# Tuning a minibinder against an AhpD family protein

The starting design is a 65-residue minibinder whose two helices and connecting loop lie against an alkylhydroperoxidase-like protein of the AhpD family from Arcanobacterium.

Target sequence: MCAPVKPPYIDQVLPDVYNAMEGVATALGKAYDETGLPRTIVELAYLRASQLNGCATCLSVHVPRALSVGVTQRQIDILPTWRHSQRVFTDQERIAIRLAETITRLPEEADYHQLIGEALEFFTQEQLVALEWGIISINAFNRVSVVSQHPTRRYPKQ

Starting design: NRLIELVKEQLDQFREAHKKLMDAFYEQYPDGDNDDAVNDLYMELMFFRFDVEDAFYKVLHRLRQ

Predicted starting complex, target first:
Amino acid sequence: MCAPVKPPYIDQVLPDVYNAMEGVATALGKAYDETGLPRTIVELAYLRASQLNGCATCLSVHVPRALSVGVTQRQIDILPTWRHSQRVFTDQERIAIRLAETITRLPEEADYHQLIGEALEFFTQEQLVALEWGIISINAFNRVSVVSQHPTRRYPKQ
Amino acid sequence: NRLIELVKEQLDQFREAHKKLMDAFYEQYPDGDNDDAVNDLYMELMFFRFDVEDAFYKVLHRLRQ
């Protein structure tokens, strides 16, 4: 058997392609600010998508980011089991997490009319669309890191 | 708030500078994916960006309270 093949870092090998993906992230950052979508909502959605896709690298990047924008450690710890939690997440946060799961998994039985209708009770249309794009975007970045086998980030000592 | 705007401008300037750093990295190591030490350096430069961005977000969070 030949020597084991190391997965390439696809972002490093084709940096122009990855830079275009970063352009999407930059545009989304502006959209979050302009629509008033809270960064805590964005980071909770990013964490949930990253958990579902098994992206350890993305979790190591976004856990500190979530703390930096005001997500609590308790929320991060409980997020994998959010459905059964009590008094940990607001209704707005719970809808965002549900959107993250649905858009990540794309289950065949999903009722998008109902889900989006519920989401519009907690978000403006522009906030919701920014959140949906954010979830789509993090799913792509999750896949870059997983197929590349990127290492996990080491946290600075506190 | 003027402090918030200045912090956002500094974050943007850092991102521009870091992009130039990464462009120089790609130029210096055009076939770097074949070397574990170069791949480790690549990831260290990327994680460095996230460290700096987190610091900016902490300041912005404090200023918005």
């Amino acid at each position: 058997m030949c020597a084991p093949v190391k997965p390439p870092y696809i972002d490093q090998v084709l940096p122009d392609v990855y830079n275009a993906m970063e352009g999407v992230a930059t545009a989304l950052g502006k959209a979050y600010d302009e629509t008033g979508l809270p960064r805590t909502i964005v980071e909770l959605a990013y964490l949930r998508a990253s958990q579902l896709n098994g992206c350890a690298t993305c979790l190591s990047v976004h856990v500190p980011r979530a703390l930096s924008v005001g997500v609590t450690q308790r929320q991060i710890d409980i997020l994998p089991t959010w459905r059964h939690s009590q008094r940990v997440f607001t209704d707005q946060e719970r809808i965002a997490i549900r959107l993250a799961e649905t858009i990540t998994r794309l289950p065949e039985e999903a009722d998008y009319h109902q889900l989006i209708g519920e989401a519009l009770e907690f978000f403006t249309q522009e906030q919701l669309v920014a959140l949906e794009w954010g979830i789509i975007s993090i799913n792509a970045f999750n896949r870059v890191s997983v197929v590349s086998q990127h290492p996990t980030r080491r946290y600075p000592k506190q | 708030n003027r402090l918030i705007e200045l912090v956002k401008e500094q974050l943007d300037q850092f991102r521009e500078a870091h992009k130039k750093l990464m462009d120089a990295f790609y130029e210096q190591y055009p076939d770097g994916d074949n070397d574990d030490a170069v791949n480790d350096l690549y990831m260290e430069l990327m994680f460095f960006r996230f460290d700096v961005e987190d610091a900016f977000y902490k300041v912005l969070h404090r200023l918005r309270q």

Helix 2 supplies most of the interface. Its early residues meet target Y9, D11 and Q12, its hydrophobic middle covers target V61 and P151, and its acidic side chains pair with target R65 and R153. All structures and binding effects here are computed, and only experiments could confirm them.

Residues belong to the binder unless labelled as the target's. Each mutant is built on the running best, initially the starting design, and compared with it.

## 1. D33N+M43F

Loop residue D33 touches target P8 and V13 and hydrogen-bonds to the target Y9 backbone, while M43 rests on target Y9, H150 and P151. The score is about the same, and the running best stays. Both new residues keep these contacts, suggesting that neither the charge at 33 nor methionine's flexibility is essential.

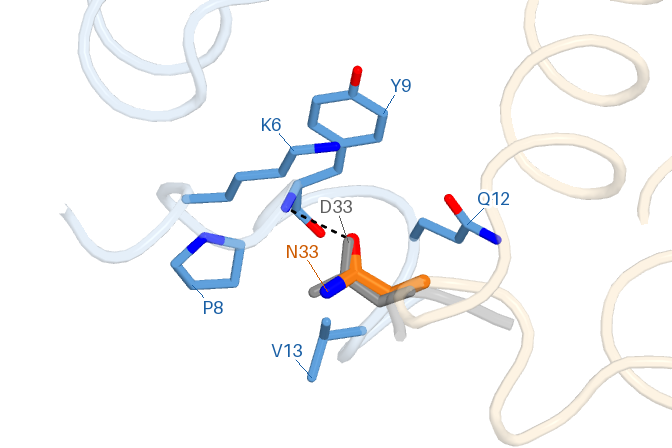
D33N near target K6, P8, Y9, Q12 and V13, with the old side chain gray, the new one orange and target residues blue. The close-ups each come from a single predicted structure, whose polar contacts are dashed; the text follows the consensus of the predictions, so the two can differ.

## 2. M43V+Y57D

M43 spans target Y9, H150 and P151; farther along helix 2, Y57 lies against target R65 and V69 and hydrogen-bonds to target R39. This mutant is inferior by the score. Valine misses target H150, and aspartate only grazes target R65 and S68. Lost packing at either site could be responsible.

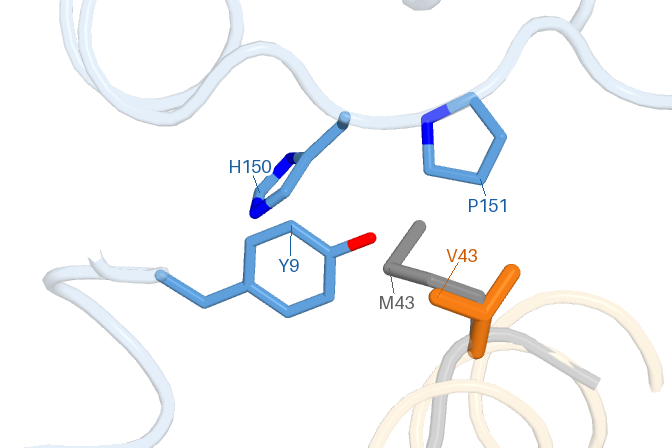
M43V beside target Y9, H150 and P151.

## 3. R49K+D54Q

On helix 2, R49 forms a salt bridge with target E22, and D54 with target R65 and R153. By the score, the pair is inferior. Lysine keeps its bridge, but glutamine contacts only target P64, and Y57 loses target R39 and V69. Disruption around position 54 is the likelier cause.

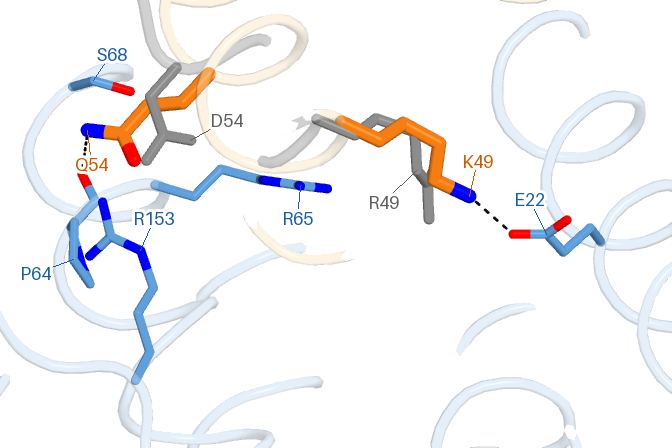
D54Q and R49K with target E22, P64, R65, S68 and R153.

## 4. N39S+F50L+E53R

Along helix 2, N39 hydrogen-bonds to target Q12, F50 covers target V61, and E53 pairs with target R65. The result is inferior by the score. Serine and leucine retain their partners. R53 reaches target E22 but sits close to target R65, where repulsion may outweigh the new salt bridge.

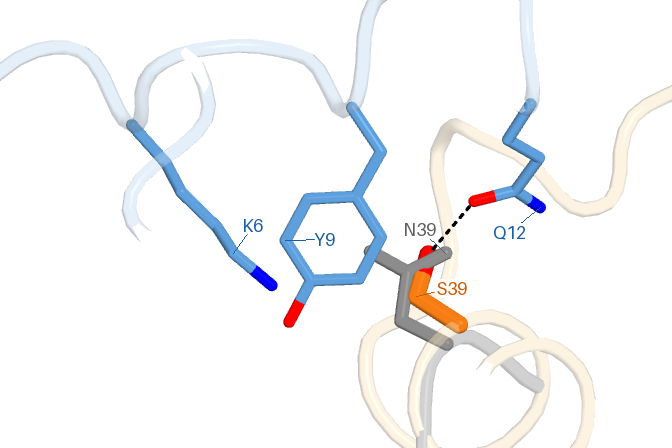
N39S near target K6, Y9 and Q12.

## 5. Y26V+D33W+D54N

Y26 in helix 1 touches target P15, D33 binds the target Y9 backbone, and D54 bridges target R65 and R153. The score hardly moves. Valine keeps its contact, while tryptophan packs without the backbone bond. N54 gives up the salt bridges but hydrogen-bonds to target R65, which may compensate, as may new helix 1 contacts with target N19.

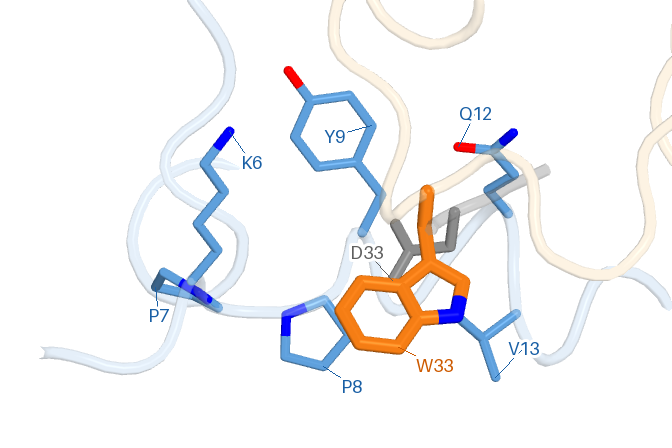
D33W among target K6, P7, P8, Y9, Q12 and V13.

## 6. Y42V+Y57Q

Y42, early in helix 2, nestles against target Y9, D11 and Q12, hydrogen-bonding to the aspartate. Y57 engages target R39, R65 and V69. This mutant is far inferior by the score and cannot be placed reliably on the target. Removing both rings plausibly costs two anchors, though their contributions cannot be separated.

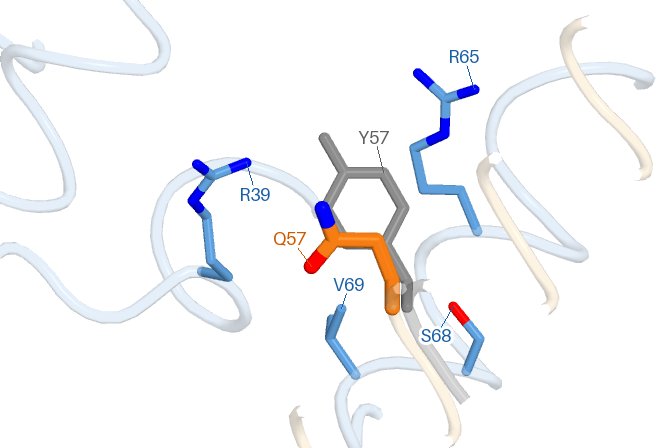
Y57Q with target R39, R65, S68 and V69.

## 7. Y42L+F50K

Y42 hydrogen-bonds to target D11, and F50 shields target V61. The score marks the combination as greatly inferior, and no dependable binding arrangement emerges. Leucine lacks tyrosine's hydroxyl and lysine brings charge to a nonpolar contact, so either could contribute.

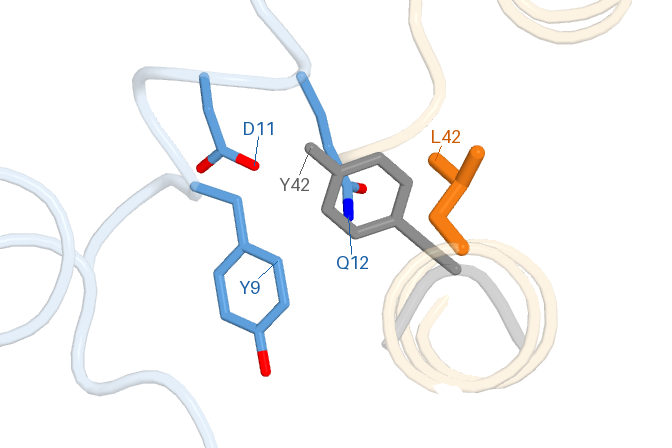
Y42L with target Y9, D11 and Q12.

## 8. Y26H+R49T+D54L

Y26 touches target P15, R49 pairs with target E22, and D54 with target R65 and R153. The mutant proves inferior by the score. Histidine adds contact with target Q12, threonine has no lasting partner, and leucine keeps only target P64. As in mutant 3, position 54 loses target R65, a plausible shared cause.

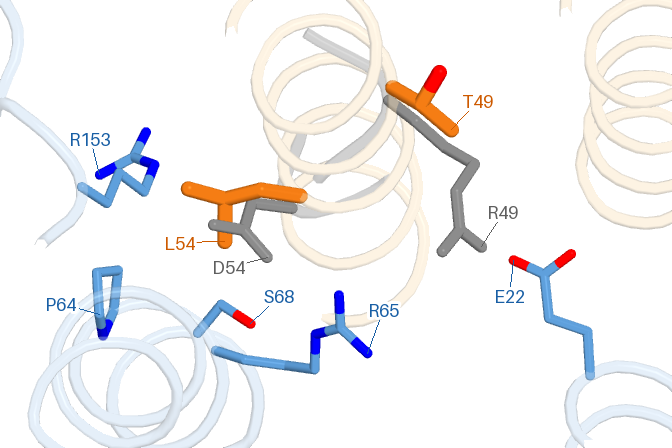
D54L and R49T with target E22, P64, R65, S68 and R153.

## 9. F25H+M46I

F25 in helix 1 only brushes target Q12, as M46 in helix 2 does target Y18. This mutant is superior by the score and becomes the running best. H25 hydrogen-bonds to target Q12, I46 makes no persistent contact, and K8 loses its salt bridge to target D33. A polar ring probably suits the glutamine amide better, although neither replacement is tested alone.

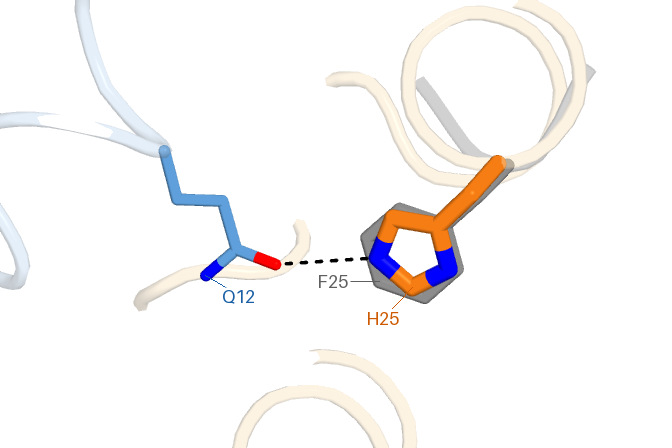
F25H beside target Q12.

## 10. Y26H+D33H+Y42E

Y26 meets target P15, D33 now hydrogen-bonds to target Y9 and Q12, and Y42 to target D11. Together the replacements are inferior by the score. Both histidines still pack, but H25, position 33 and N39 lose their bonds to target Q12. E42 sits near target D11, and repulsion between the carboxylates may unsettle this patch.

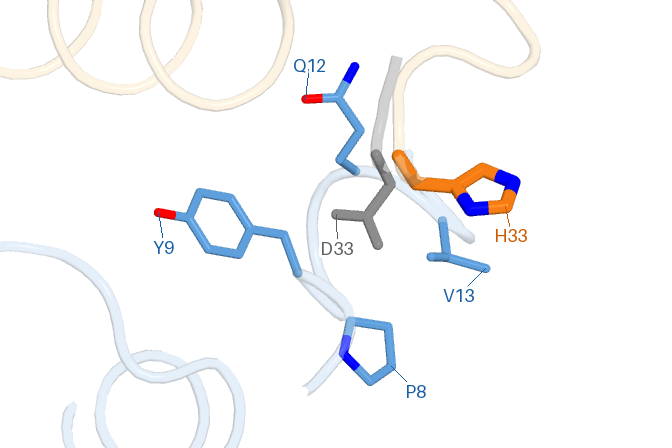
D33H near target P8, Y9, Q12 and V13.

## 11. G32D+E53S

Loop residue G32 skims target Q12, and E53 pairs with target R65. The score rates this mutant inferior. D32 finds no stable partner, S53 offers target R65 only a hydrogen bond, and H25 and D33 lose contacts. Weaker charge pairing or a loop reshaped without glycine could explain it.

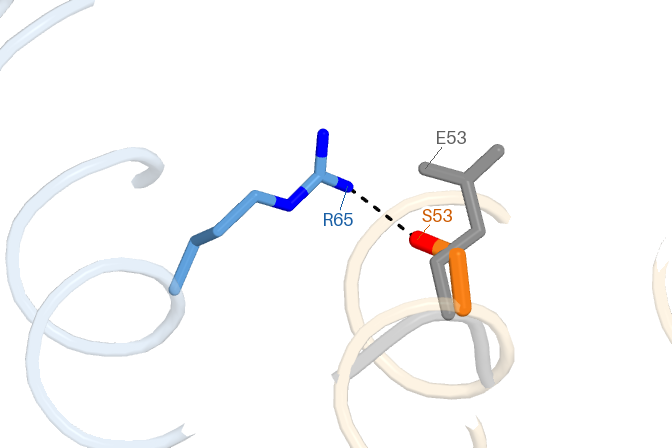
E53S beside target R65.

## 12. Y26F+D33R+R49Q

Y26 touches target P15, D33 bonds to target Y9 and Q12, and R49 now scarcely reaches target E22. The score is essentially unchanged. F26 and R33 both lie against target Q12 and P15, while Q49 makes no lasting contact. These positions appear tolerant in this background.

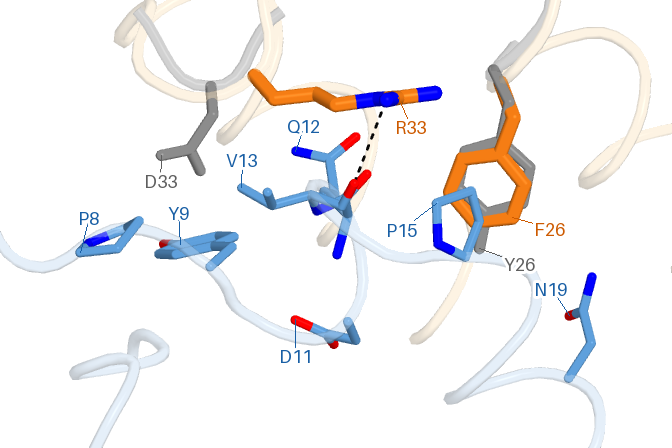
D33R and Y26F with target P8, Y9, D11, Q12, V13, P15 and N19.

## 13. E16A+N39D+K58R

E16 in helix 1 has no regular partner, N39 contacts target Y9 and Q12, and K58 in helix 2 touches target S68. The mutant scores about level, so nothing is carried forward. R58 keeps its contact and D39 adds a salt bridge to target K6, perhaps offset by lost packing at binder D33.

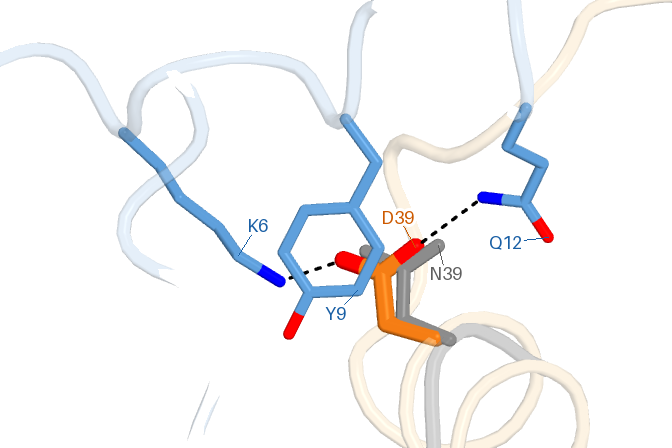
N39D near target K6, Y9 and Q12.

## 14. D33N+N39D+F50Q

D33 and N39 both engage target Y9 and Q12, while F50 covers target V61. By the score, this mutant is far inferior. N33 and D39 behave as in mutants 1 and 13, where they were tolerated, so suspicion falls on a polar residue beside target V61. Yet Q50 still packs there and hydrogen-bonds to target R65, leaving the size of the drop unexplained.

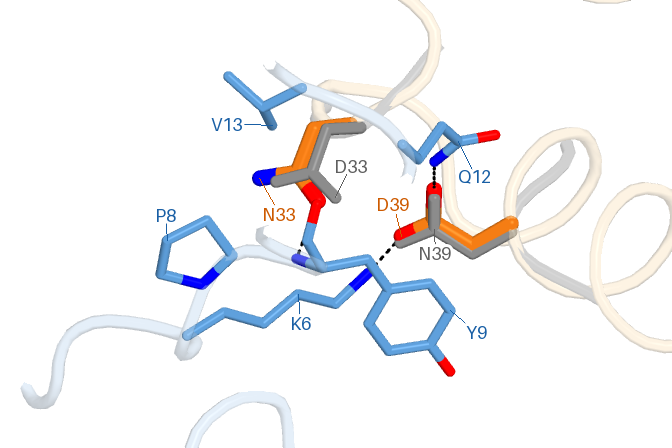
D33N and N39D with target K6, P8, Y9, Q12 and V13.

## 15. L21K+E27A+F50A

L21 and E27 in helix 1 have no sustained target contact, and F50 rests on target V61. The mutant is superior by the score and becomes the running best. K21 and A27 stay off the interface, and A50 only grazes the target. Elsewhere, N34 bonds to target K6, D51 reaches target P156, and K8 regains target D33. A smaller residue at 50 may let the binder settle better, though the helix 1 replacements could also contribute.

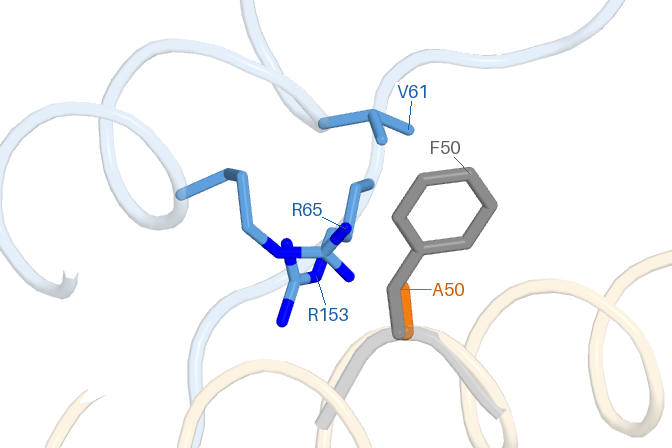
F50A near target V61, R65 and R153.

## 16. N34G+D35S+Y42S

In the loop, N34 hydrogen-bonds to target K6, which D35 lightly touches; Y42 lies against target Y9, D11 and Q12. The outcome is inferior by the score. Both loop positions disengage and S42 manages only a hydrogen bond to target Q12, while H25 and N39 lose theirs. Losing the ring, the loop contacts or both probably explains it.

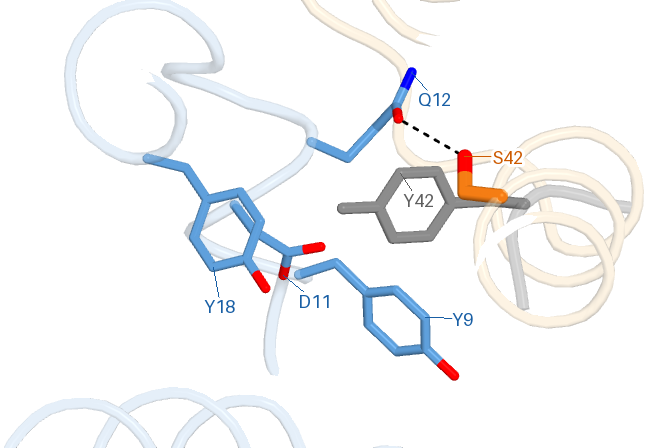
Y42S with target Y9, D11, Q12 and Y18.

## What this target wants from a binder

The overall best is mutant 15, carrying L21K+F25H+E27A+M46I+F50A. It is far superior to the start by the score, and its interface is predicted with confidence.

Final design: NRLIELVKEQLDQFREAHKKKMDAHYAQYPDGDNDDAVNDLYMELIFFRADVEDAFYKVLHRLRQ

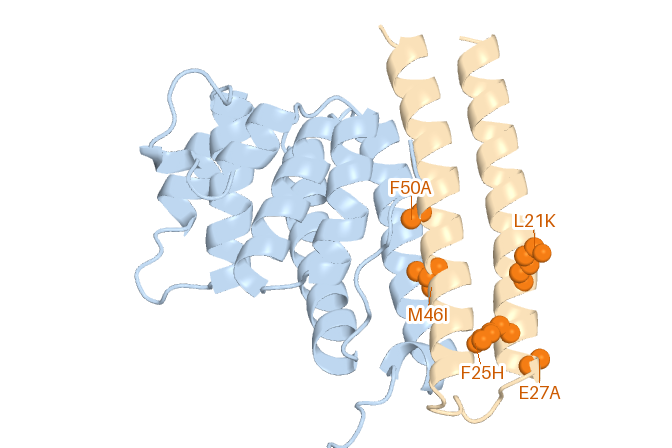
The final complex, with the target pale blue, the binder pale orange and side chains that differ from the start as orange spheres.

The predictions favor tyrosines at 42 and 57, against target Y9, D11 and Q12 and target R65 and V69 respectively. Every mutant lacking either is inferior, though each has other replacements too. Between them, the favored pattern is a large hydrophobic residue at 43, an acid at 53, and a short acid or amide at 54 that keeps hold of target R65. F47 and D51 contact target R153 but are never varied.

Hydrogen-bonding residues at 25 and 39 appear to suit target Q12, as N34 suits target K6, while positions 26 and 33 accept varied chemistry. Alanine suffices at 50. The predictions argue against lysine or glutamine there, and against placing like charges beside target D11 or R65.